Q: The target is superoxide dismutase from Actinomycetes, with this sequence: MAIISAYTLPGERVLPEGIAYSSAHGFYAGSIADGTIFRGSLDDELAQVWQPPGKDARTCVLGMAVHRDQWLVACGGETGHLFVYDMADSALVARRTVPAAKTLLNDVWTVGGAAFVTDSARPVLWRLPLGATPQAIGEPEVFADLSSAGANAFLNGITATADGTALLVAAQGTGTLWRVETASGAVEQVHLPEGCGFCADGLLLLGDRLLLGVVNETREGTIVFSLAAVALDAAARKAVPVGKWDDPRFDTPTTIALARRRLLVVNSQLTRAEPAAPFHVISMDLPPLP

The starting design is an 82-residue minibinder: MDMTKEDLKKEIEEIDDDSKQMKVFKKTFNSIMKELDEFAKDEEKLKKAKDKLIKLFRFFKLFLFVDGVDISIEELKKILNK

The two are predicted to dock like this:
């Protein structure tokens, strides 16, 4: 069987940003430009519109996460909305709005019966209790204060340790990585070697202790995007770089998902001078990791 | 009144922000502006330099919330095509 190396997201100005994968339902990608959510099968080169733009007041979608192969949680960016959709029938389960005047809900991870959401406009994590039923979904509240990451931290990617006891959060603006206890909200910086930065958008934990990020840096008068990996210690309080990989297909990659044994990478085109169709989620082998 | 490349240079230089991110932005900006001058008569290299500058502004507006960089991408394109 031929390996599909790129999935097309139909549309003239998609500008995809977030991605989530469910083994039961496929991959989901969201448009920052108009809030469309696409669904794709790993066996089909063309994804389909799953949630049309503007429906449910969804005009912008950034990060997304799968909760228990049942619900898709989606971040609404500057709108301050969070959306929960049933993956089986595409129905809106809940829409919530964070109680803040200025916000940019960027990325989300689900663990311990809740969704945890990074806010790039405010250095906080929001928590949305999900519960077992739609009626048990709570209201979003500030969970943790990450102001120690700096005023321009631009909190972005989020994932969790393998045992779910801590969240891992990228402060893309300062190139730092943060540990937040899921039970208490206690905040601690993950130590990286001196002079080592980790300017990451999307994050992905591989196995127990390998953290992969979509990173950026200024190099020779331009912005360069790559994949970088750090190895966490057992407590997720220290990290050491273990690899960095470019790919000529990258086109402002934002976030990644693991789908079976491959990486899906969102090519947003957000920094292209002239973004233009086609827009892709590309598929690649896992980089050679220790 | 239409903003010139020299007006843009002044506006960027005068941003009162000592952050590491703004220092990187200003250094990269100045490097690209030199390329625009150096490659003024090389159509292919000039286009690449213009694209680099648009990429820089898009990145910093979209991913870093750097105060003081208020020019829109459309205004930037207008300045670059004078």
């Amino acid at each position: 069987m031929a390996i599909i190396s790129a999935y097309t997201l139909p549309g003239e100005r998609v500008l995809p940003e977030g991605i989530a994968y469910s083994s039961a339902h496929g991959f989901y990608a969201g448009s920052i430009a108009d809030g469309t959510i696409f669904r794709g099968s790993l066996d089909d080169e063309l994804a389909q519109v799953w949630q049309p733009p503007g429906k449910d007041a969804r005009t912008c979608v950034l990060g997304m996460a799968v909760h228990r192969d049942q619900w898709l949680v989606a971040c609404g960016g500057e709108t301050g909305h969070l959306f929960v959709y049933d993956m089986a029938d595409s129905a809106l389960v809940a829409r919530r709005t964070v109680p803040a005047a200025k916000t940019l809900l960027n990325d989300v991870w689900t663990v311990g019966g809740a969704a945890f959401v990074t806010d790039s406009a405010r250095p906080v994590l929001w928590r949305l209790p999900l519960g077992a039923t739609p009626q048990a979904i709570g209201e979003p509240e500030v969970f943790a204060d990450l102001s120690s990451a700096g005023a321009n931290a631009f909190l972005n990617g989020i994932t969790a340790t393998a045992d779910g006891t801590a969240l891992l959060v990228a402060a893309q603006g300062t190139g730092t990585l943060w540990r937040v206890e899921t039970a208490s909200g206690a905040v601690e910086q993950v130590h990286l070697p001196e002079g080592c930065g980790f300017c990451a958008d999307g994050l992905l934990l591989l196995g127990d202790r390998l953290l992969l990020g979509v990173v950026n840096e200024t190099r020779e008068g331009t912005i360069v995007f790559s994949l970088a990996a750090v190895a966490l210690d057992a407590a997720a309080r220290k990290a050491v770089p273990v690899g960095k990989w470019d790919d000529p297909r990258f086109d402002t990659p934002t976030t990644i998902a693991l789908a079976r044994r491959r990486l899906l990478v969102v090519n947003s085109q957000l920094t292209r001078a002239e973004p233009a169709a086609p827009f892709h989620v590309i598929s690649m082998d896992l980089p050679p990791l220790p | 009144m239409d903003m010139t490349k020299e007006d843009l240079k002044k506006e960027i230089e005068e941003i009162d922000d000592d952050s590491k991110q703004m220092k990187v932005f200003k250094k990269t900006f100045n490097s690209i502006m030199k390329e625009l001058d150096e490659f003024a008569k090389d159509e292919e290299k000039l286009k690449k330099a213009k694209d680099k500058l648009i990429k820089l502004f898009r990145f910093f507006k979209l991913f870093l919330f750097v105060d003081g960089v208020d020019i829109s991408i459309e205004e930037l394109k207008k300045i670059l095509n004078k």

Where does it sit?

A: Mostly on loops and strands. The binder's third helix lays hydrophobic side chains against target F154, I223 and F225 and runs beside the target's L270 to E274 loop. Its second helix reaches target G173, T218 and G221. All structures and binding effects here are predictions, not measurements, and may be mistaken.

Q: The first step changes the binder's Q to M at position 21 and F to W at position 65. Q21 hydrogen-bonds to the target's G173 backbone, and F65 rests on target L104, S120, A121 and F154. Is the variant stronger or weaker?

A: Stronger, by prediction, so both substitutions stay. The pose shifts. M21 lies against target G173, C199 and N216, bonding backbone to backbone with G173, while W65 meets target E78, K102 and T103 and makes a backbone hydrogen bond to K102. Added nonpolar packing may help, though neither substitution can be credited alone.

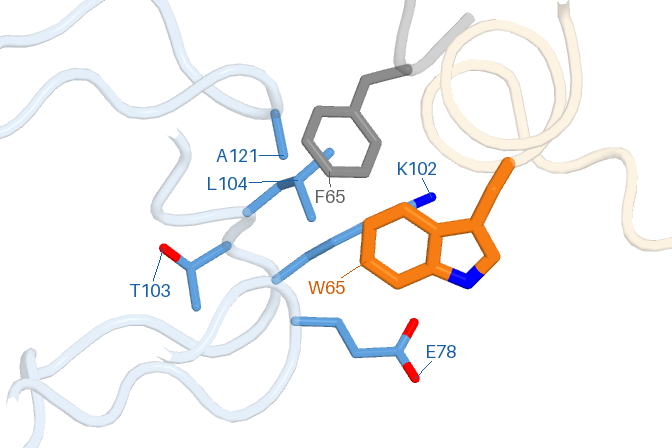
F to W at position 65 near target E78, K102 and T103, with the old binder overlaid on the new pose (old side chain gray, new orange, target blue). Throughout, dashed lines are the polar contacts of just the one model drawn; a bond that most other predictions lack is treated as absent in the text.

Q: Next come L to W at position 62, F to Y at 63 and D to E at 67. L62 touches target L104 and F154, F63 touches F154 and Q172, and D67 grazes N152. True or false: this strengthens binding.

A: False; predicted binding weakens. W62 adds target E78, Y63 adds G173 and a hydrogen bond to Q172, and E67 bonds to N152. The larger side chains may fit less comfortably despite these contacts.

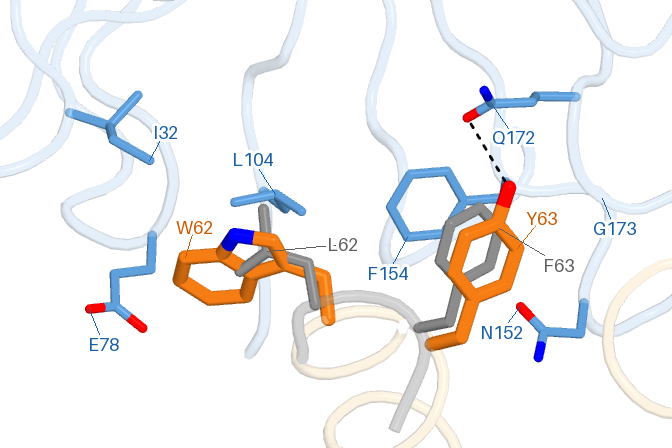
L to W at position 62 and F to Y at 63, near target E78, F154 and Q172.

Q: Take V to I at position 24, R to A at 58 and V to Y at 66. V24 skims target T218, R58 bonds to the R272 and A273 backbone, and V66 contacts K102, A121 and F154. Is binding enhanced?

A: No, it is predicted to be greatly diminished, and no reliable pose emerges. Tyrosine may crowd the valine's space, and alanine cannot supply arginine's hydrogen bonds, but both explanations are conjecture.

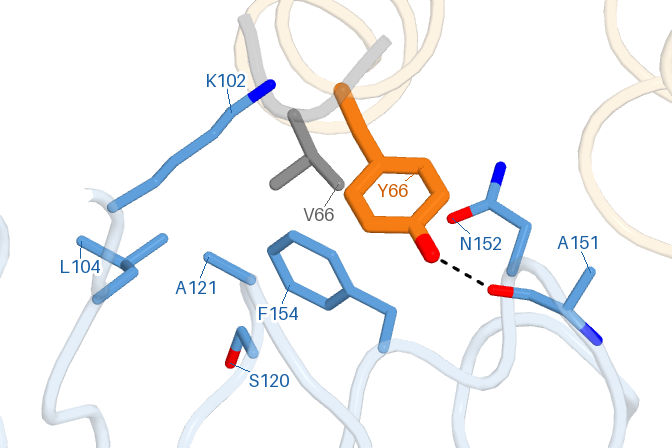
V to Y at position 66, with target K102, A121 and F154.

Q: Binder D67 only grazes target N152. True or false: D to N at position 67 costs some binding.

A: True, and the predicted loss is large. N67 hydrogen-bonds to N152, but binder V66 loses its backbone bond to target K102, and binder F63 leaves target Q172. Those changes or the missing charge may matter, though the contacts hardly explain so steep a fall.

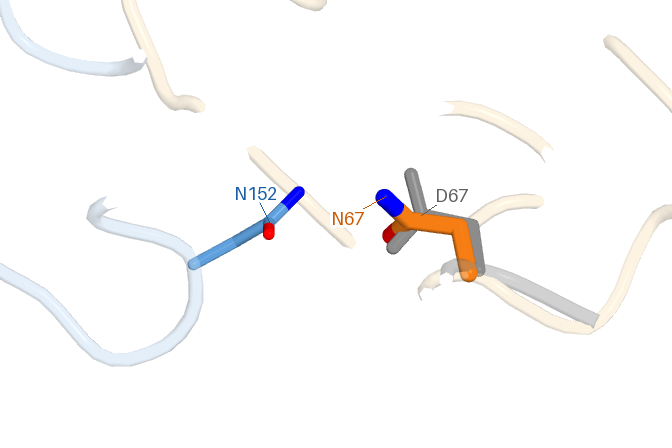
D to N at position 67, beside target N152.

Q: Consider K to N at position 20, D to W at 51 and F to Y at 63. K20 contacts target G173, T174 and C199, D51 touches A273, and F63 touches F154 and Q172. How does affinity compare with the best design so far?

A: It is expected to fall short. The binder adopts another pose, with N20 on target T218, W51 on R13, L15 and P275, and Y63 bonded to N216. Together the substitutions seem to disfavor the earlier arrangement.

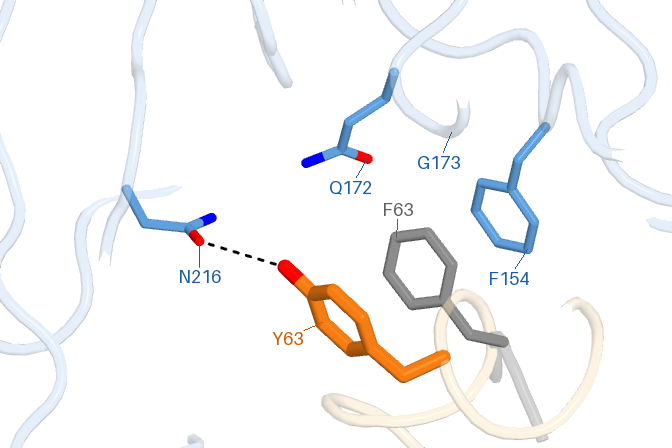
F to Y at position 63, with target F154, Q172 and N216.

Q: Now D to E at position 17, F to L at 63 and G to R at 68. D17 bonds to target N152, F63 rests on F154 and Q172, and G68 brushes K102. Stronger or weaker?

A: Far weaker in the prediction, with no dependable pose from which to read contacts. Losing the ring or putting a positive charge near target K102 could contribute.

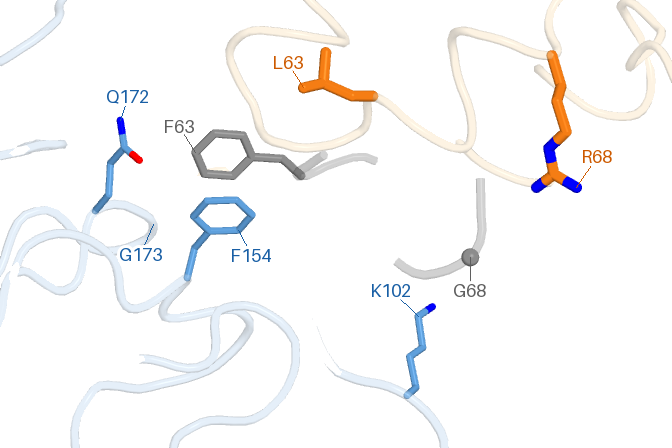
F to L at position 63 and G to R at 68, overlaid on the earlier pose near target K102, F154 and Q172.

Q: Binder R58 sits near target R13, touches P275 and bonds to the backbone of R272 and A273. True or false: R to N at position 58 strengthens binding.

A: True, predicted binding improves, and N58 is carried forward. It nestles against target T271 and keeps the bond to the R272 backbone. A neutral amide probably suits this loop because it can donate a hydrogen bond without repelling target R13.

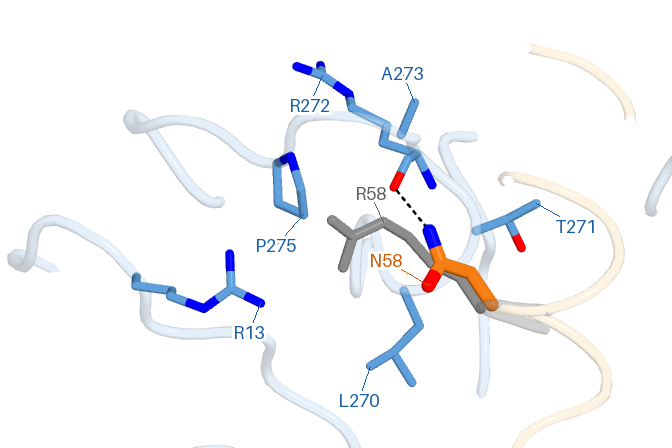
R to N at position 58, with target R13, T271 and R272.

Q: What about F to L at position 59 and L to G at 62? F59 covers target N216, I223 and F225, and L62 covers L104 and F154. Is binding enhanced?

A: No, computed binding is diminished. L59 keeps those partners and adds target T271, but G62 scarcely reaches F154. Glycine removes hydrophobic packing and may loosen the helix, although its effect is not isolated.

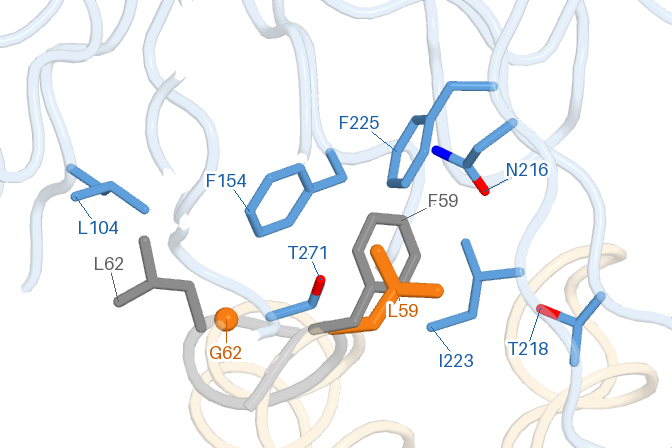
F to L at position 59 and L to G at 62, near target L104, F154, I223 and F225.

Q: This step has K to A at position 55, F to L at 59 and D to N at 67. K55 touches target T271, F59 covers N216, I223 and F225, and D67 grazes N152. True or false: this costs binding.

A: True, a loss is predicted. A55 still touches target T271, L59 trades N216 for T271, and N67 bonds to N152. N67 is a plausible cause, since it also hurts on its own.

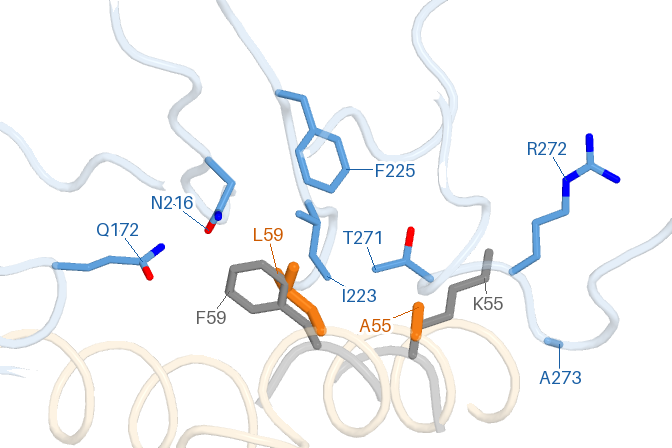
F to L at position 59 and K to A at 55, near target N216, I223 and T271.

Q: Binder F63 rests on target F154 and Q172. How does F to L at position 63, alone, compare with the best design so far?

A: Its predicted affinity falls short. L63 keeps F154 but loses Q172, and binder M21 moves from target C199 to Q172. The phenyl ring apparently spans this patch better than leucine does.

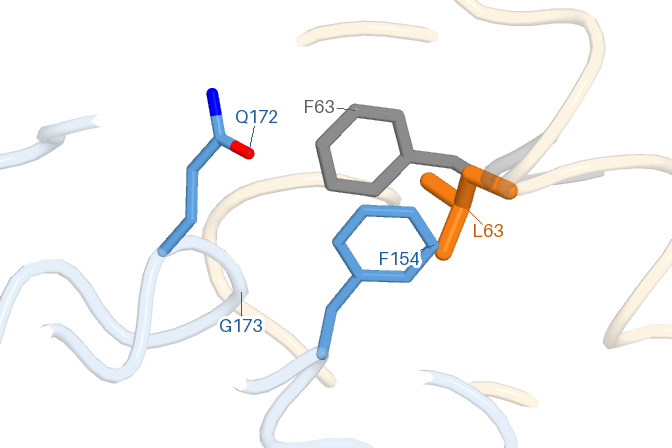
F to L at position 63, with target F154, Q172 and G173.

Q: Binder D18 lies in a loop, without lasting target contact. Is D to N at position 18 stronger or weaker?

A: Neither; it is modelled as about on par, so the design stays unchanged. N18 brushes target A151. Binder D17 lets go of target N152 while binder S19 and F63 engage it, so gains and losses may cancel.

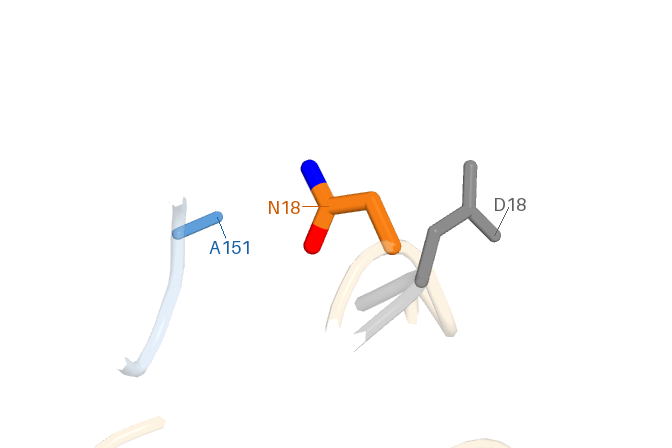
D to N at position 18, beside target A151.

Q: Next are T to A at position 28, K to A at 55 and F to L at 59. T28 touches target T218 and G221, K55 touches T271, and F59 covers N216, I223 and F225. True or false: this strengthens binding.

A: False; it is predicted to weaken. A28 has no stable contact, A55 touches target T271 and R272, and L59 again swaps N216 for T271. Smaller side chains probably leave the target's strands less well covered.

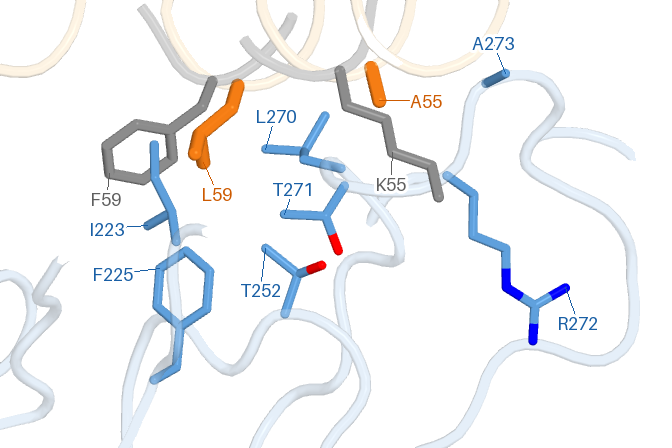
F to L at position 59 and K to A at 55, near target F225, T271 and R272.

Q: Take S to P at position 19, K to R at 20 and F to M at 59. S19 skims target N152, G173 and T174, K20 contacts G173, T174 and C199, and F59 covers N216, I223 and F225. Is binding enhanced?

A: No, predicted binding is essentially unaltered, and nothing is kept. P19 meets target A151, R20 preserves lysine's contacts, and M59 preserves phenylalanine's while adding T271. Flexible, nonpolar methionine seems a reasonable stand-in in this combination.

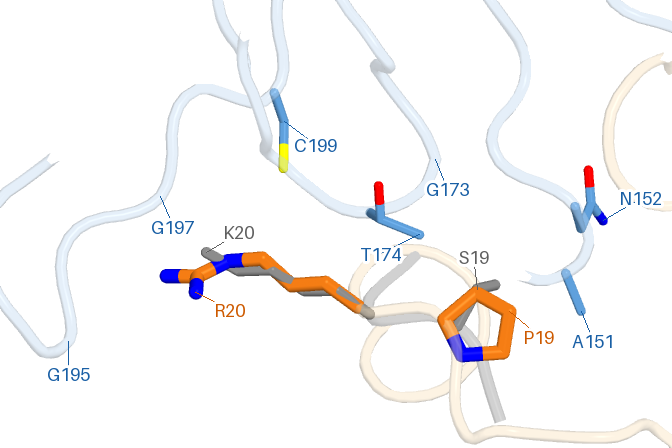
K to R at position 20 and S to P at 19, near target A151, G173, T174 and C199.

Q: Now K to Y at position 20, K to R at 55 and L to Y at 56. K20 contacts target G173, T174 and C199, K55 touches T271, and L56 just reaches I223. True or false: this costs binding.

A: False; computed binding stays about level, and the design is unchanged. Y20 and R55 keep the old contacts, while Y56 lies on target T218 and I223. Position 20 may accept several long side chains because its bond to G173 uses the backbone.

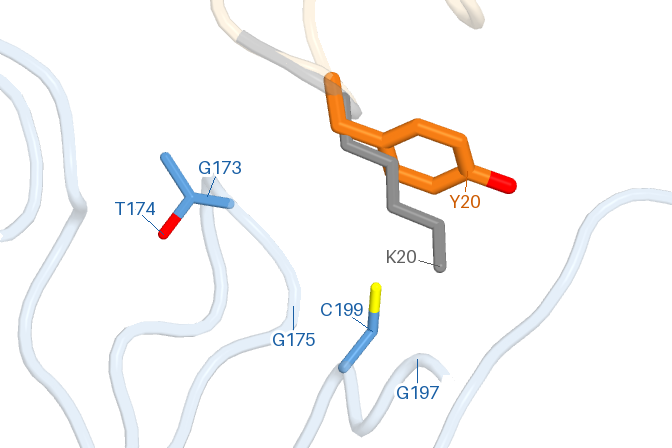
K to Y at position 20, with target G173, T174 and C199.

Q: Binder N58 touches target T271 and bonds to the R272 backbone. How does N to D at position 58 compare with the best design so far?

A: It falls far short in predicted affinity. D58 loses the bond and only skims target L270 to A273. Unlike asparagine or arginine, a charged aspartate side chain cannot donate a hydrogen bond, and backbone carbonyls may repel it. That apparently outweighs any attraction to target R13.

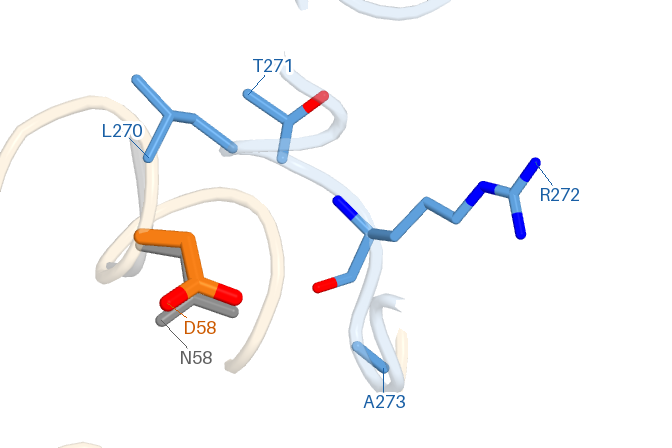
N to D at position 58, beside target L270 to A273.

Q: Consider D to N at position 18, V to D at 24 and S to F at 31. V24 skims target T218, while D18 and S31 have no consistent contact. Stronger or weaker?

A: Stronger, as modelled, and all three are kept. N18 brushes target A151, D24 settles on T218, and F31 covers E220 and G221. Binder I32 also gains target G221. A ring lying over exposed glycine backbone could explain the gain, and N18 alone changes little, but the contributions of D24 and F31 cannot be separated.

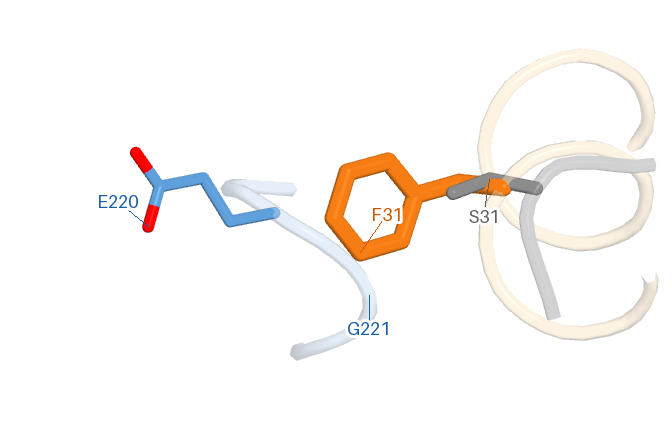
S to F at position 31, with target E220 and G221.

Q: Which design is best overall?

A: The one carrying N18, M21, D24, F31, N58 and W65. It is predicted to bind far better than the start, with a confidently modelled interface. Its sequence is: MDMTKEDLKKEIEEIDDNSKMMKDFKKTFNFIMKELDEFAKDEEKLKKAKDKLIKLFNFFKLFLWVDGVDISIEELKKILNK

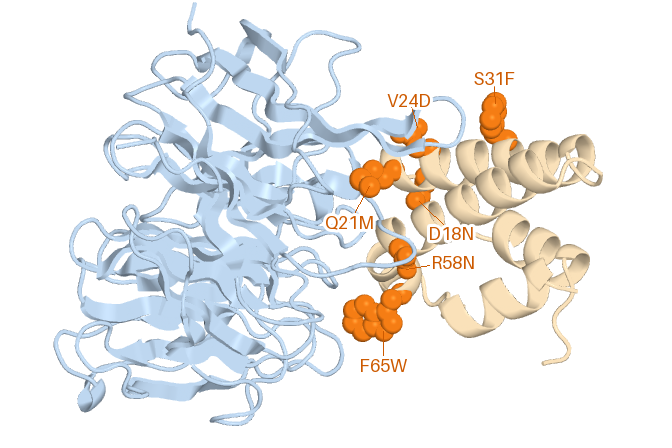
The final complex, with the target pale blue, the binder pale orange and side chains that differ from the start as orange spheres.

Q: What does this target want from a binder?

A: The predictions favor broad hydrophobic packing secured by backbone hydrogen bonds. On the binder's third helix, F59 covers target N216, I223 and F225, while L62, F63 and V66 surround target F154, and W65 meets K102 and A121. Position 63 does best with phenylalanine among the residues tried, and position 58 with a neutral donor for the target's R272 backbone.

On the second helix, K20 and M21 hold target G173 through their backbones, with lysine apparently replaceable by arginine or tyrosine. D24, T28 and F31 extend the interface over target T218 to G221. Support for M21, W65, D24 and F31 comes only from combined substitutions.

The predictions disfavor aspartate at binder position 58, asparagine at 67 and leucine at 63. Less certainly, because they appear only in combinations, they also argue against leucine at 59, glycine or tryptophan at 62, and tyrosine at 63 or 66.